The target is the bacterial CRISPR type III-B/RAMP module-associated protein Cmr5.

Target sequence: MSRSLDQEASAFAWGRVQQQNGGNPGDEYVSIAKAAPSMIMSNGLMQTLAFYQAKGKPIRADITTWLGHRMGKELPAGNGKGADQNVAMGKGEDFRIVMSFLQNASSEQYMRATEEALTVLKWIRHFAAALKKGG

Starting nanobody, numbered sequentially along the chain: QVQLVESGGGLVQAGGSLRLSCAASGFTFGFSTVHWYRQAPGKEREWVAAIVILSGRTHYADSVKGRFTISRDNAKNTVYLQMNSLKPEDTAVYYCNVKDYGSSPPVQDYWGQGTQVTVSA

Predicted complex (target, then binder):
Amino acid sequence: MSRSLDQEASAFAWGRVQQQNGGNPGDEYVSIAKAAPSMIMSNGLMQTLAFYQAKGKPIRADITTWLGHRMGKELPAGNGKGADQNVAMGKGEDFRIVMSFLQNASSEQYMRATEEALTVLKWIRHFAAALKKGG
Amino acid sequence: QVQLVESGGGLVQAGGSLRLSCAASGFTFGFSTVHWYRQAPGKEREWVAAIVILSGRTHYADSVKGRFTISRDNAKNTVYLQMNSLKPEDTAVYYCNVKDYGSSPPVQDYWGQGTQVTVSA
Repeated sequence: MSRSLDQEASAFAWGRVQQQNGGNPGDEYVSIAKAAPSMIMSNGLMQTLAFYQAKGKPIRADITTWLGHRMGKELPAGNGKGADQNVAMGKGEDFRIVMSFLQNASSEQYMRATEEALTVLKWIRHFAAALKKGG
Repeated sequence: QVQLVESGGGLVQAGGSLRLSCAASGFTFGFSTVHWYRQAPGKEREWVAAIVILSGRTHYADSVKGRFTISRDNAKNTVYLQMNSLKPEDTAVYYCNVKDYGSSPPVQDYWGQGTQVTVSA
């Protein structure tokens, strides 16, 4: 039953990439998946999430949903729901909940969230490149 | 083969200073985060500080903020922890941890063997 972090991250990333264009992610998604880790490292997690939210990029939801999965017990309860792993991360509030958490996070929590994002993005980048047709 | 070697530990009186080093071989920092952790006998390992190598952004645990400074020297492939105003409660084995995000999955996670810091009253 228990998966390793890599098994969880890879399974999650596979599912997210498969949702892109019927499992054939386009050039833009692949390009963003390649650039996102560097953007996080250079500008920080919060600024990166805000940027992708403002631009309407699907990678933002990939990151915030993953953070809800990994750190849900530490996130504020959305819509009055509890802070367990069943927090309502897929109900349209995931961006607001994650940003509120990051605004108030300790330095250790912020670094853990950053590293969780970087971890899943390695898998998203890997699978997006592998599944893009044209190769 | 990747190795991390911590150095700079030792015995120092309260109020003193030490500088720890974490030198990497077989691996170049770059697309990495580097952390210092510490563990006192009978206690759980405690996160101390981190640096994002690409940007130089630093983060500190509240217990060391203002006293400790993490820094990097990319040319020497080394990260430092400058520890000032040391207290007996800083006594611990200090570990360097590197997470590499630049290679293919999975994330590579490397640990050094640790260096002892002892602060006498």

All structures here are computer models, and the changes in binding are estimates that no experiment has tested.

## Variant 1: G102Y

The starting nanobody is the first baseline. Its G102, in CDR3, only grazes the target's K122, and G102Y puts a large aromatic side chain there. Predicted affinity falls. The tyrosine's backbone forms a hydrogen bond to the target's R125, but its ring finds nothing to pack against. The loop may depend on the flexibility of glycine.

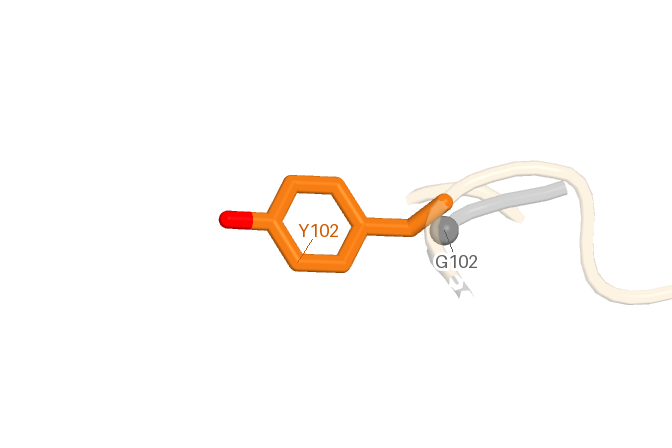
G102Y, with no target residue near enough to draw; close-ups show the old side chain in gray, the new one in orange and target residues in blue. In every panel, a dashed line is a polar contact in that particular model; the description keeps to bonds found in a majority of the models.

## Variant 2: V107N

V107N replaces a CDR3 valine that packs against the target's T119. Predicted binding is weaker. The asparagine only brushes target residues D6, T119 and K122, and the binder's T33 loses its hydrogen bond to the target's E115. A small nonpolar group probably suits the threonine's methyl better than an amide does.

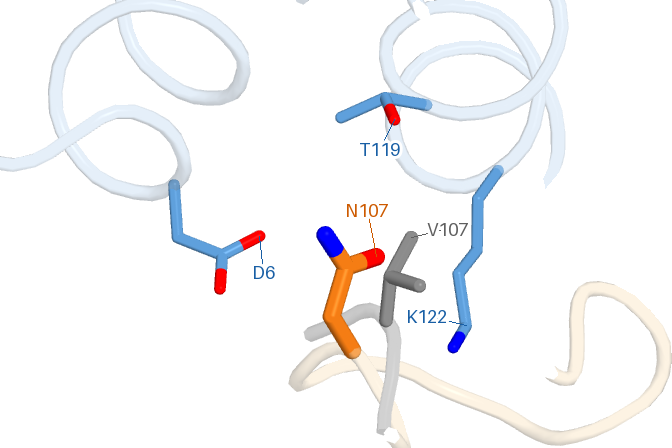
V107N beside target residues D6, T119 and K122.

## Variant 3: Y101M

The binder's Y101, in CDR3, lies against target residues M41, E115, L118 and T119. Y101M exchanges its ring for a flexible chain, and the result is a large predicted loss. Of those partners, methionine keeps only L118, while the binder's F31 also slips off the target's P37. A broad, flat side chain seems necessary to cover this helical surface.

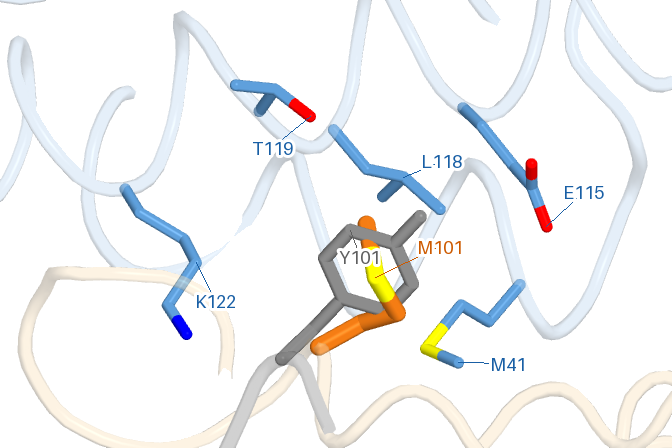
Y101M with target residues M41, E115, L118, T119 and K122.

## Variant 4: S55D

In CDR2, S55 hydrogen-bonds to the backbone of the target's M41 and packs against the neighboring S42. With S55D, predicted affinity drops sharply. Aspartate still touches S42, but the hydrogen bond is gone, and the binder's R57 trades its bond to the target's N43 backbone for one to I40. Serine can donate a hydrogen bond to a backbone carbonyl, whereas a charged aspartate cannot, which likely explains the loss.

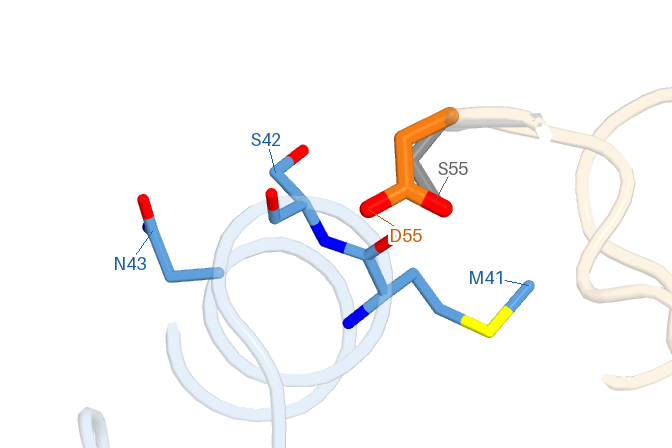
S55D next to target residues M41, S42 and N43.

## Variant 5: L54E

L54E places a negative charge where a CDR2 leucine rests on the target's M41. Predicted affinity decreases. The glutamate makes only glancing contact with target residues M41 and S42. It gives up hydrophobic packing and gains no salt bridge, which suggests that this methionine prefers a nonpolar neighbor.

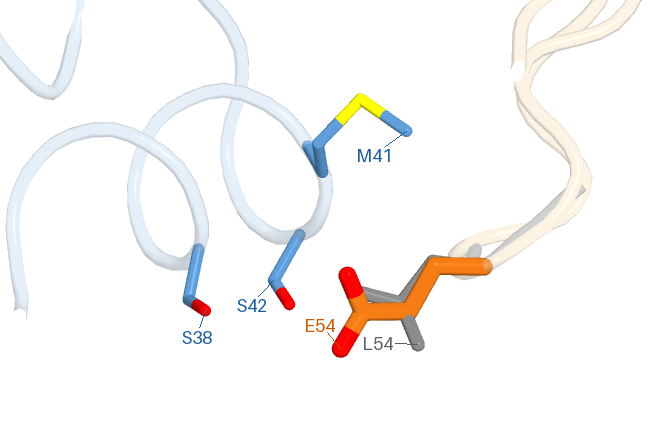
L54E near target residues S38, M41 and S42.

## Variant 6: S104Q

The binder's S104, in CDR3, uses its backbone to hydrogen-bond to the target's K122. S104Q lengthens the side chain, and predicted binding is essentially unchanged. Glutamine keeps the same bond. A contact made through the main chain can often survive a change of side chain, but this swap offers no advantage and the baseline retains serine.

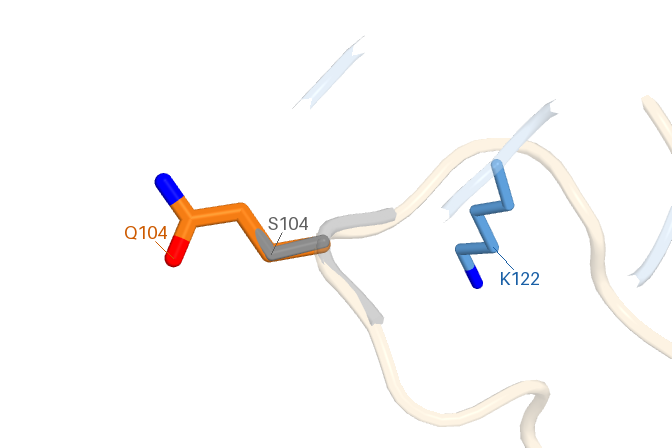
S104Q and the target's K122.

## Variant 7: S103R+P105R

S103R+P105R puts two arginines into CDR3. S103 hydrogen-bonds to the target's K122 through both backbone and side chain, while P105 packs against target residues K122, W123 and H126. Predicted binding is much weaker. Both arginines merely skim K122, the binder's D100 loses its backbone bond to that lysine, and P106 leaves the target's D6. Added positive charge near the target's K122 and R125 may repel the loop, and removing a proline may loosen it. The effects of the two swaps cannot be separated.

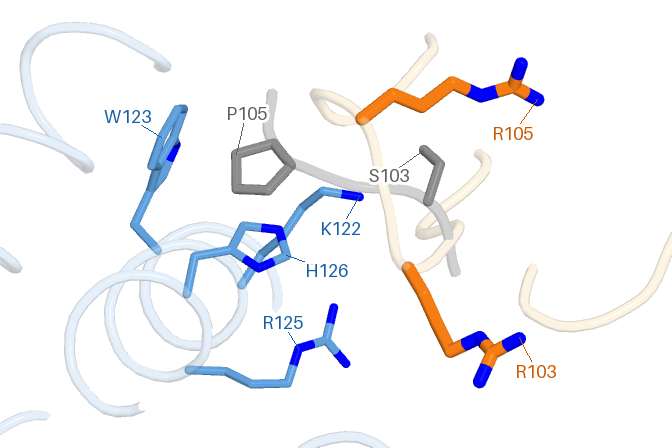
S103R+P105R with target residues K122, W123, R125 and H126.

## Variant 8: S32N

S32N alters a CDR1 serine that is only just in contact with the target's M41. Predicted affinity holds steady. Asparagine reaches the methionine no better, so either small polar residue appears acceptable at this marginal position. Serine stays in the baseline.

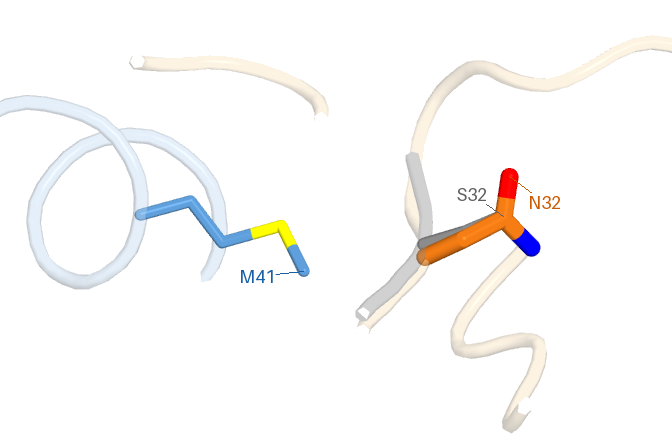
S32N near the target's M41.

## Variant 9: L54H

L54H gives the CDR2 leucine that packs on the target's M41 a polar ring in place of its branched chain. This brings a predicted loss. Histidine keeps contact with M41 and adds a hydrogen bond to the target's S42, but the binder's V52 no longer packs against the target's M111. Together with L54E, this points to a preference for a nonpolar side chain, which an extra hydrogen bond does not outweigh.

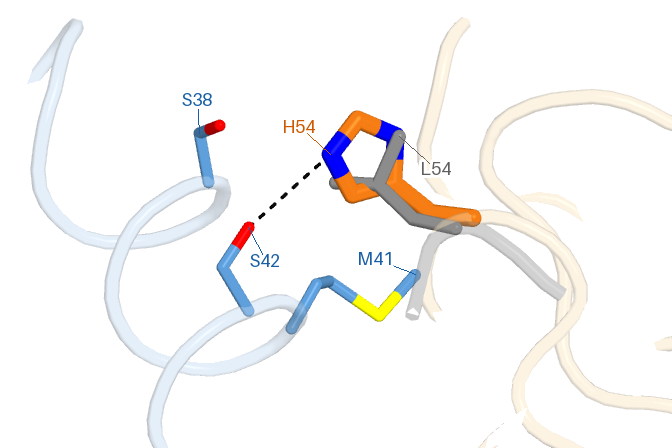
L54H beside target residues S38, M41 and S42.

## Variant 10: A50P

The binder's A50, at the start of CDR2, presses its methyl group against the target's M111. With A50P, predicted affinity falls steeply. The complex cannot be modeled with confidence, so the new contacts are unknown. Proline lacks a backbone NH and restricts the chain's geometry, so it may distort the strand that supports this part of the binding surface.

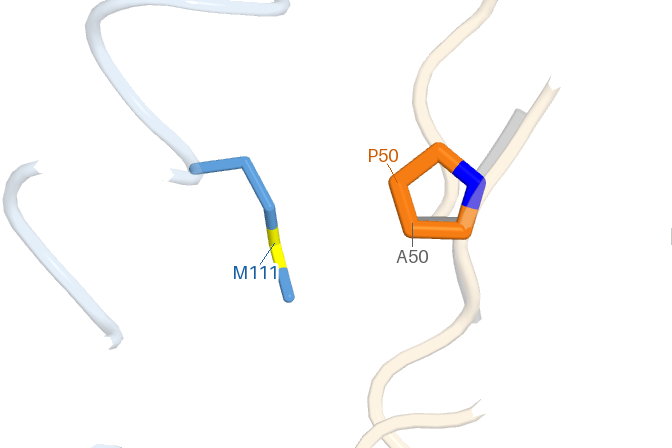
A50P and the target's M111.

## Variant 11: H59I+V107N

H59I+V107N changes a CDR2 histidine that packs against the target's Y110 and M111, along with the CDR3 valine on the target's T119. The predicted loss is large, and the model gives no reliable placement of the nanobody. V107N alone was already unfavorable. The deeper drop suggests that replacing the flat histidine ring with branched isoleucine adds to the damage, although H59I is not tested alone.

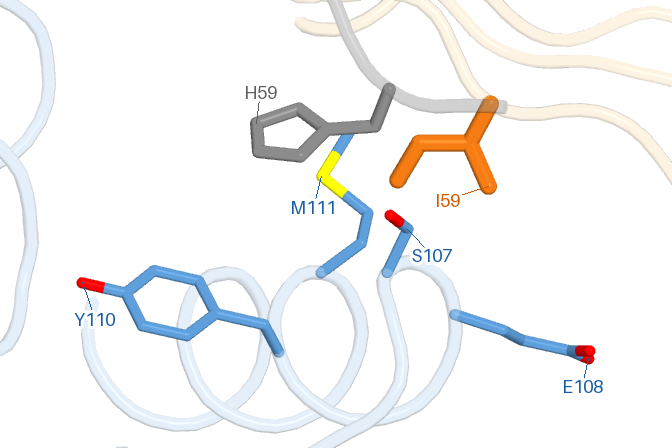
The H59I swap with target residues S107, E108, Y110 and M111.

## Variant 12: Y101I+S104G

Y101I+S104G replaces the CDR3 ring that covers target residues M41, E115, L118 and T119, and strips the side chain from the serine whose backbone binds the target's K122. Predicted affinity decreases greatly. The binding arrangement is too uncertain to read contacts from. Given Y101M, loss of the aromatic ring is a plausible cause, but glycine could also make the loop too mobile.

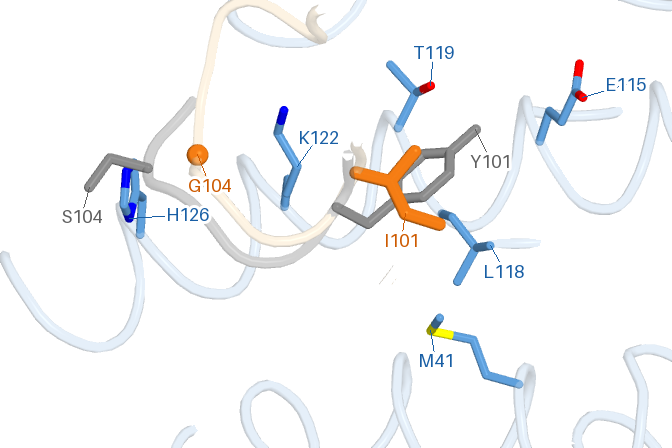
Y101I+S104G among target residues M41, E115, L118, T119, K122 and H126.

## Variant 13: F31M

In CDR1, F31 packs against target residues P37, S38 and M41. F31M keeps the position hydrophobic while making it more flexible. Predicted affinity rises, and this variant becomes the baseline. Methionine touches the same residues, so the contacts alone do not explain the gain. Its chain may follow the helix surface more closely than a rigid ring can.

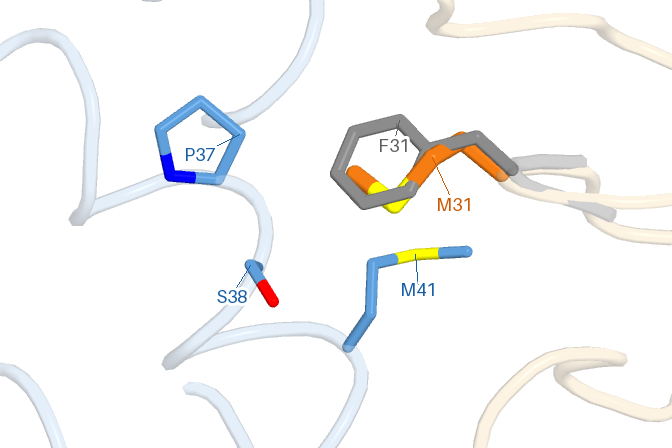
F31M against target residues P37, S38 and M41.

## Variant 14: T33I

In the new baseline, T33 of CDR1 packs against the target's M41 and M111 and hydrogen-bonds to E115. T33I removes the hydroxyl and adds nonpolar bulk. Predicted binding is stronger, and the swap is carried forward alongside F31M.

Isoleucine packs against all three target residues, and the binder's Y101 now hydrogen-bonds to E115. The binder's W47 gains contact with the target's M111 as V52 loses it, and Y101 stops packing on the target's K122. The likely benefit is better hydrophobic filling between the two methionines, while the glutamate still has a polar partner.

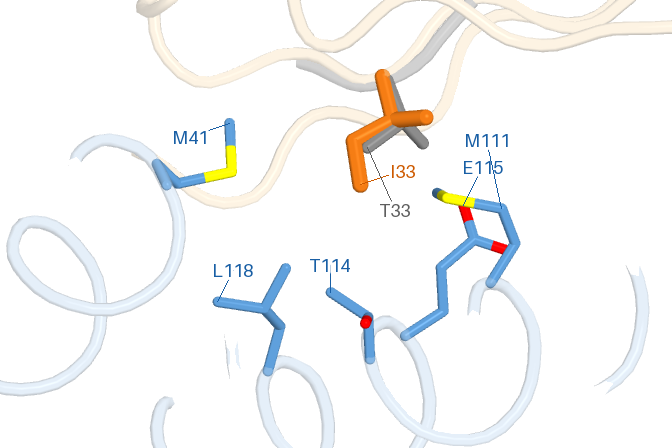
T33I with target residues M41, M111, T114, E115 and L118.

## Variant 15: Y101F+P106T

Y101F+P106T makes two changes in CDR3. Y101 currently packs against the target's E115 and L118 and hydrogen-bonds to E115, while P106 touches the target's D6 and makes a backbone hydrogen bond to K122. The pair gives a predicted gain, and both swaps join the baseline.

Phenylalanine preserves the ring's packing, and the binder's K99 now packs against E115 and forms a salt bridge with it. Threonine only grazes the target's D6, K122 and W123. The binder also loses the S103 backbone bond and P105 packing at K122, as well as the contact between W47 and the target's M111. The salt bridge may outweigh these losses, but neither swap can be credited alone.

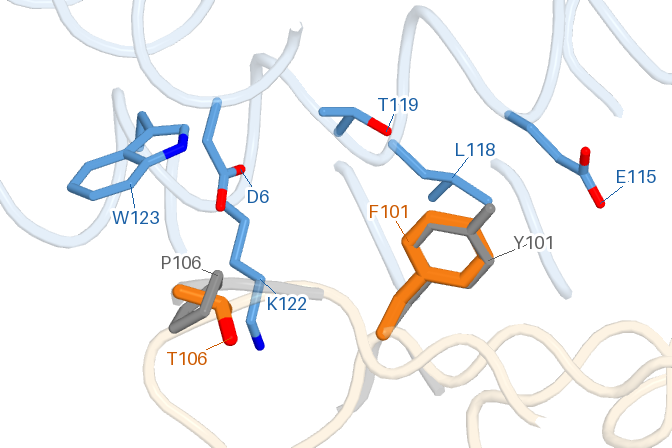
Y101F+P106T among target residues D6, E115, L118, T119, K122 and W123.

## Variant 16: S32F

S32F puts a large ring on the CDR1 position that just brushes the target's M41. Predicted affinity decreases. Phenylalanine makes no firmer contact with M41, although the binder's P105 gains packing on the target's W123, and V107 on K122. These contacts do not account for the loss. Since asparagine was tolerated here, the extra bulk may be disturbing the binder's own loop.

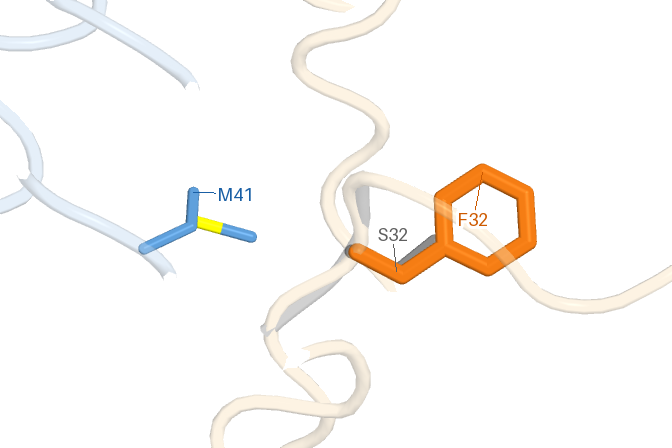
S32F near the target's M41.

## Variant 17: V52E

The binder's V52, in CDR2, packs against the target's M41. V52E introduces a charge there, and predicted binding weakens. Glutamate sits only loosely against target residues I40, M41 and M111. The binder's M31 loses contact with M41 and the salt bridge between its K99 and the target's E115 breaks, though G102 gains a backbone bond to the target's R125. As with L54E, a carboxylate seems poorly suited to this nonpolar patch.

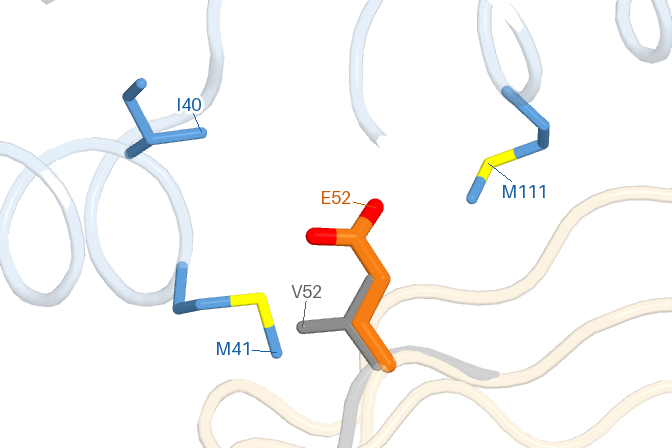
V52E beside target residues I40, M41 and M111.

## Variant 18: H59Y+F101W

H59Y+F101W enlarges two binder rings: H59, which lies on the target's Y110 and M111, and F101, which lies on E115 and L118. Predicted affinity stays about level, so the baseline stands. Tyrosine keeps the histidine's contacts, and tryptophan adds packing on the target's M41 and a hydrogen bond to T119. Meanwhile, the binder's M31 loses the target's S38, and I33 loses E115. Gains and losses may cancel, though the individual effects of the swaps are unknown.

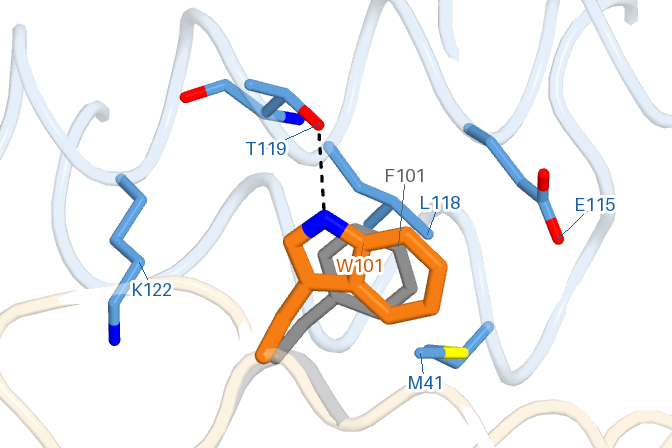
The F101W swap with target residues M41, E115, L118, T119 and K122.

## The final design

The best design is variant 15, which carries F31M+T33I+Y101F+P106T. Its predicted binding is much stronger than that of the starting nanobody, and its interface is modeled with confidence.

Final sequence: QVQLVESGGGLVQAGGSLRLSCAASGFTFGMSIVHWYRQAPGKEREWVAAIVILSGRTHYADSVKGRFTISRDNAKNTVYLQMNSLKPEDTAVYYCNVKDFGSSPTVQDYWGQGTQVTVSA

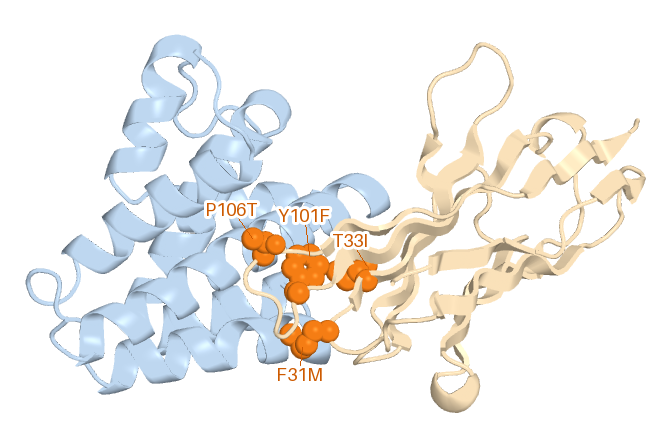
The whole final complex, with the target in pale blue, the binder in pale orange and the side chains that differ from the start as orange spheres.

## What Cmr5 wants from a binder

The predictions favor nonpolar cover for the target's M41 and M111, supplied by the binder's M31, I33, A50, V52 and L54. They also favor an aromatic ring at binder position 101, over the target's E115 and L118, and a nonpolar residue such as valine at 107, against the target's T119. A ring appears to suit binder position 59, beside the target's Y110, while framework residue W47 rests on the target's S107 and E108.

Polar contacts surround this core. The binder's S55 and R57 bond to the target backbone from M41 to N43, and its Y60 backbone bonds to the target's S107. The binder's H35 and K99 pair with the target's E115, and the backbones of G102 and S104 hold the target's K122.

The models argue against acidic residues at binder positions 52, 54 and 55, histidine at 54, proline at 50, bulky rings at 32 and 102, and paired arginines at 103 and 105. A new hydrogen bond is not enough by itself to raise predicted affinity. What the predictions favor is close hydrophobic fit that leaves the target's backbone and charged groups with suitable partners.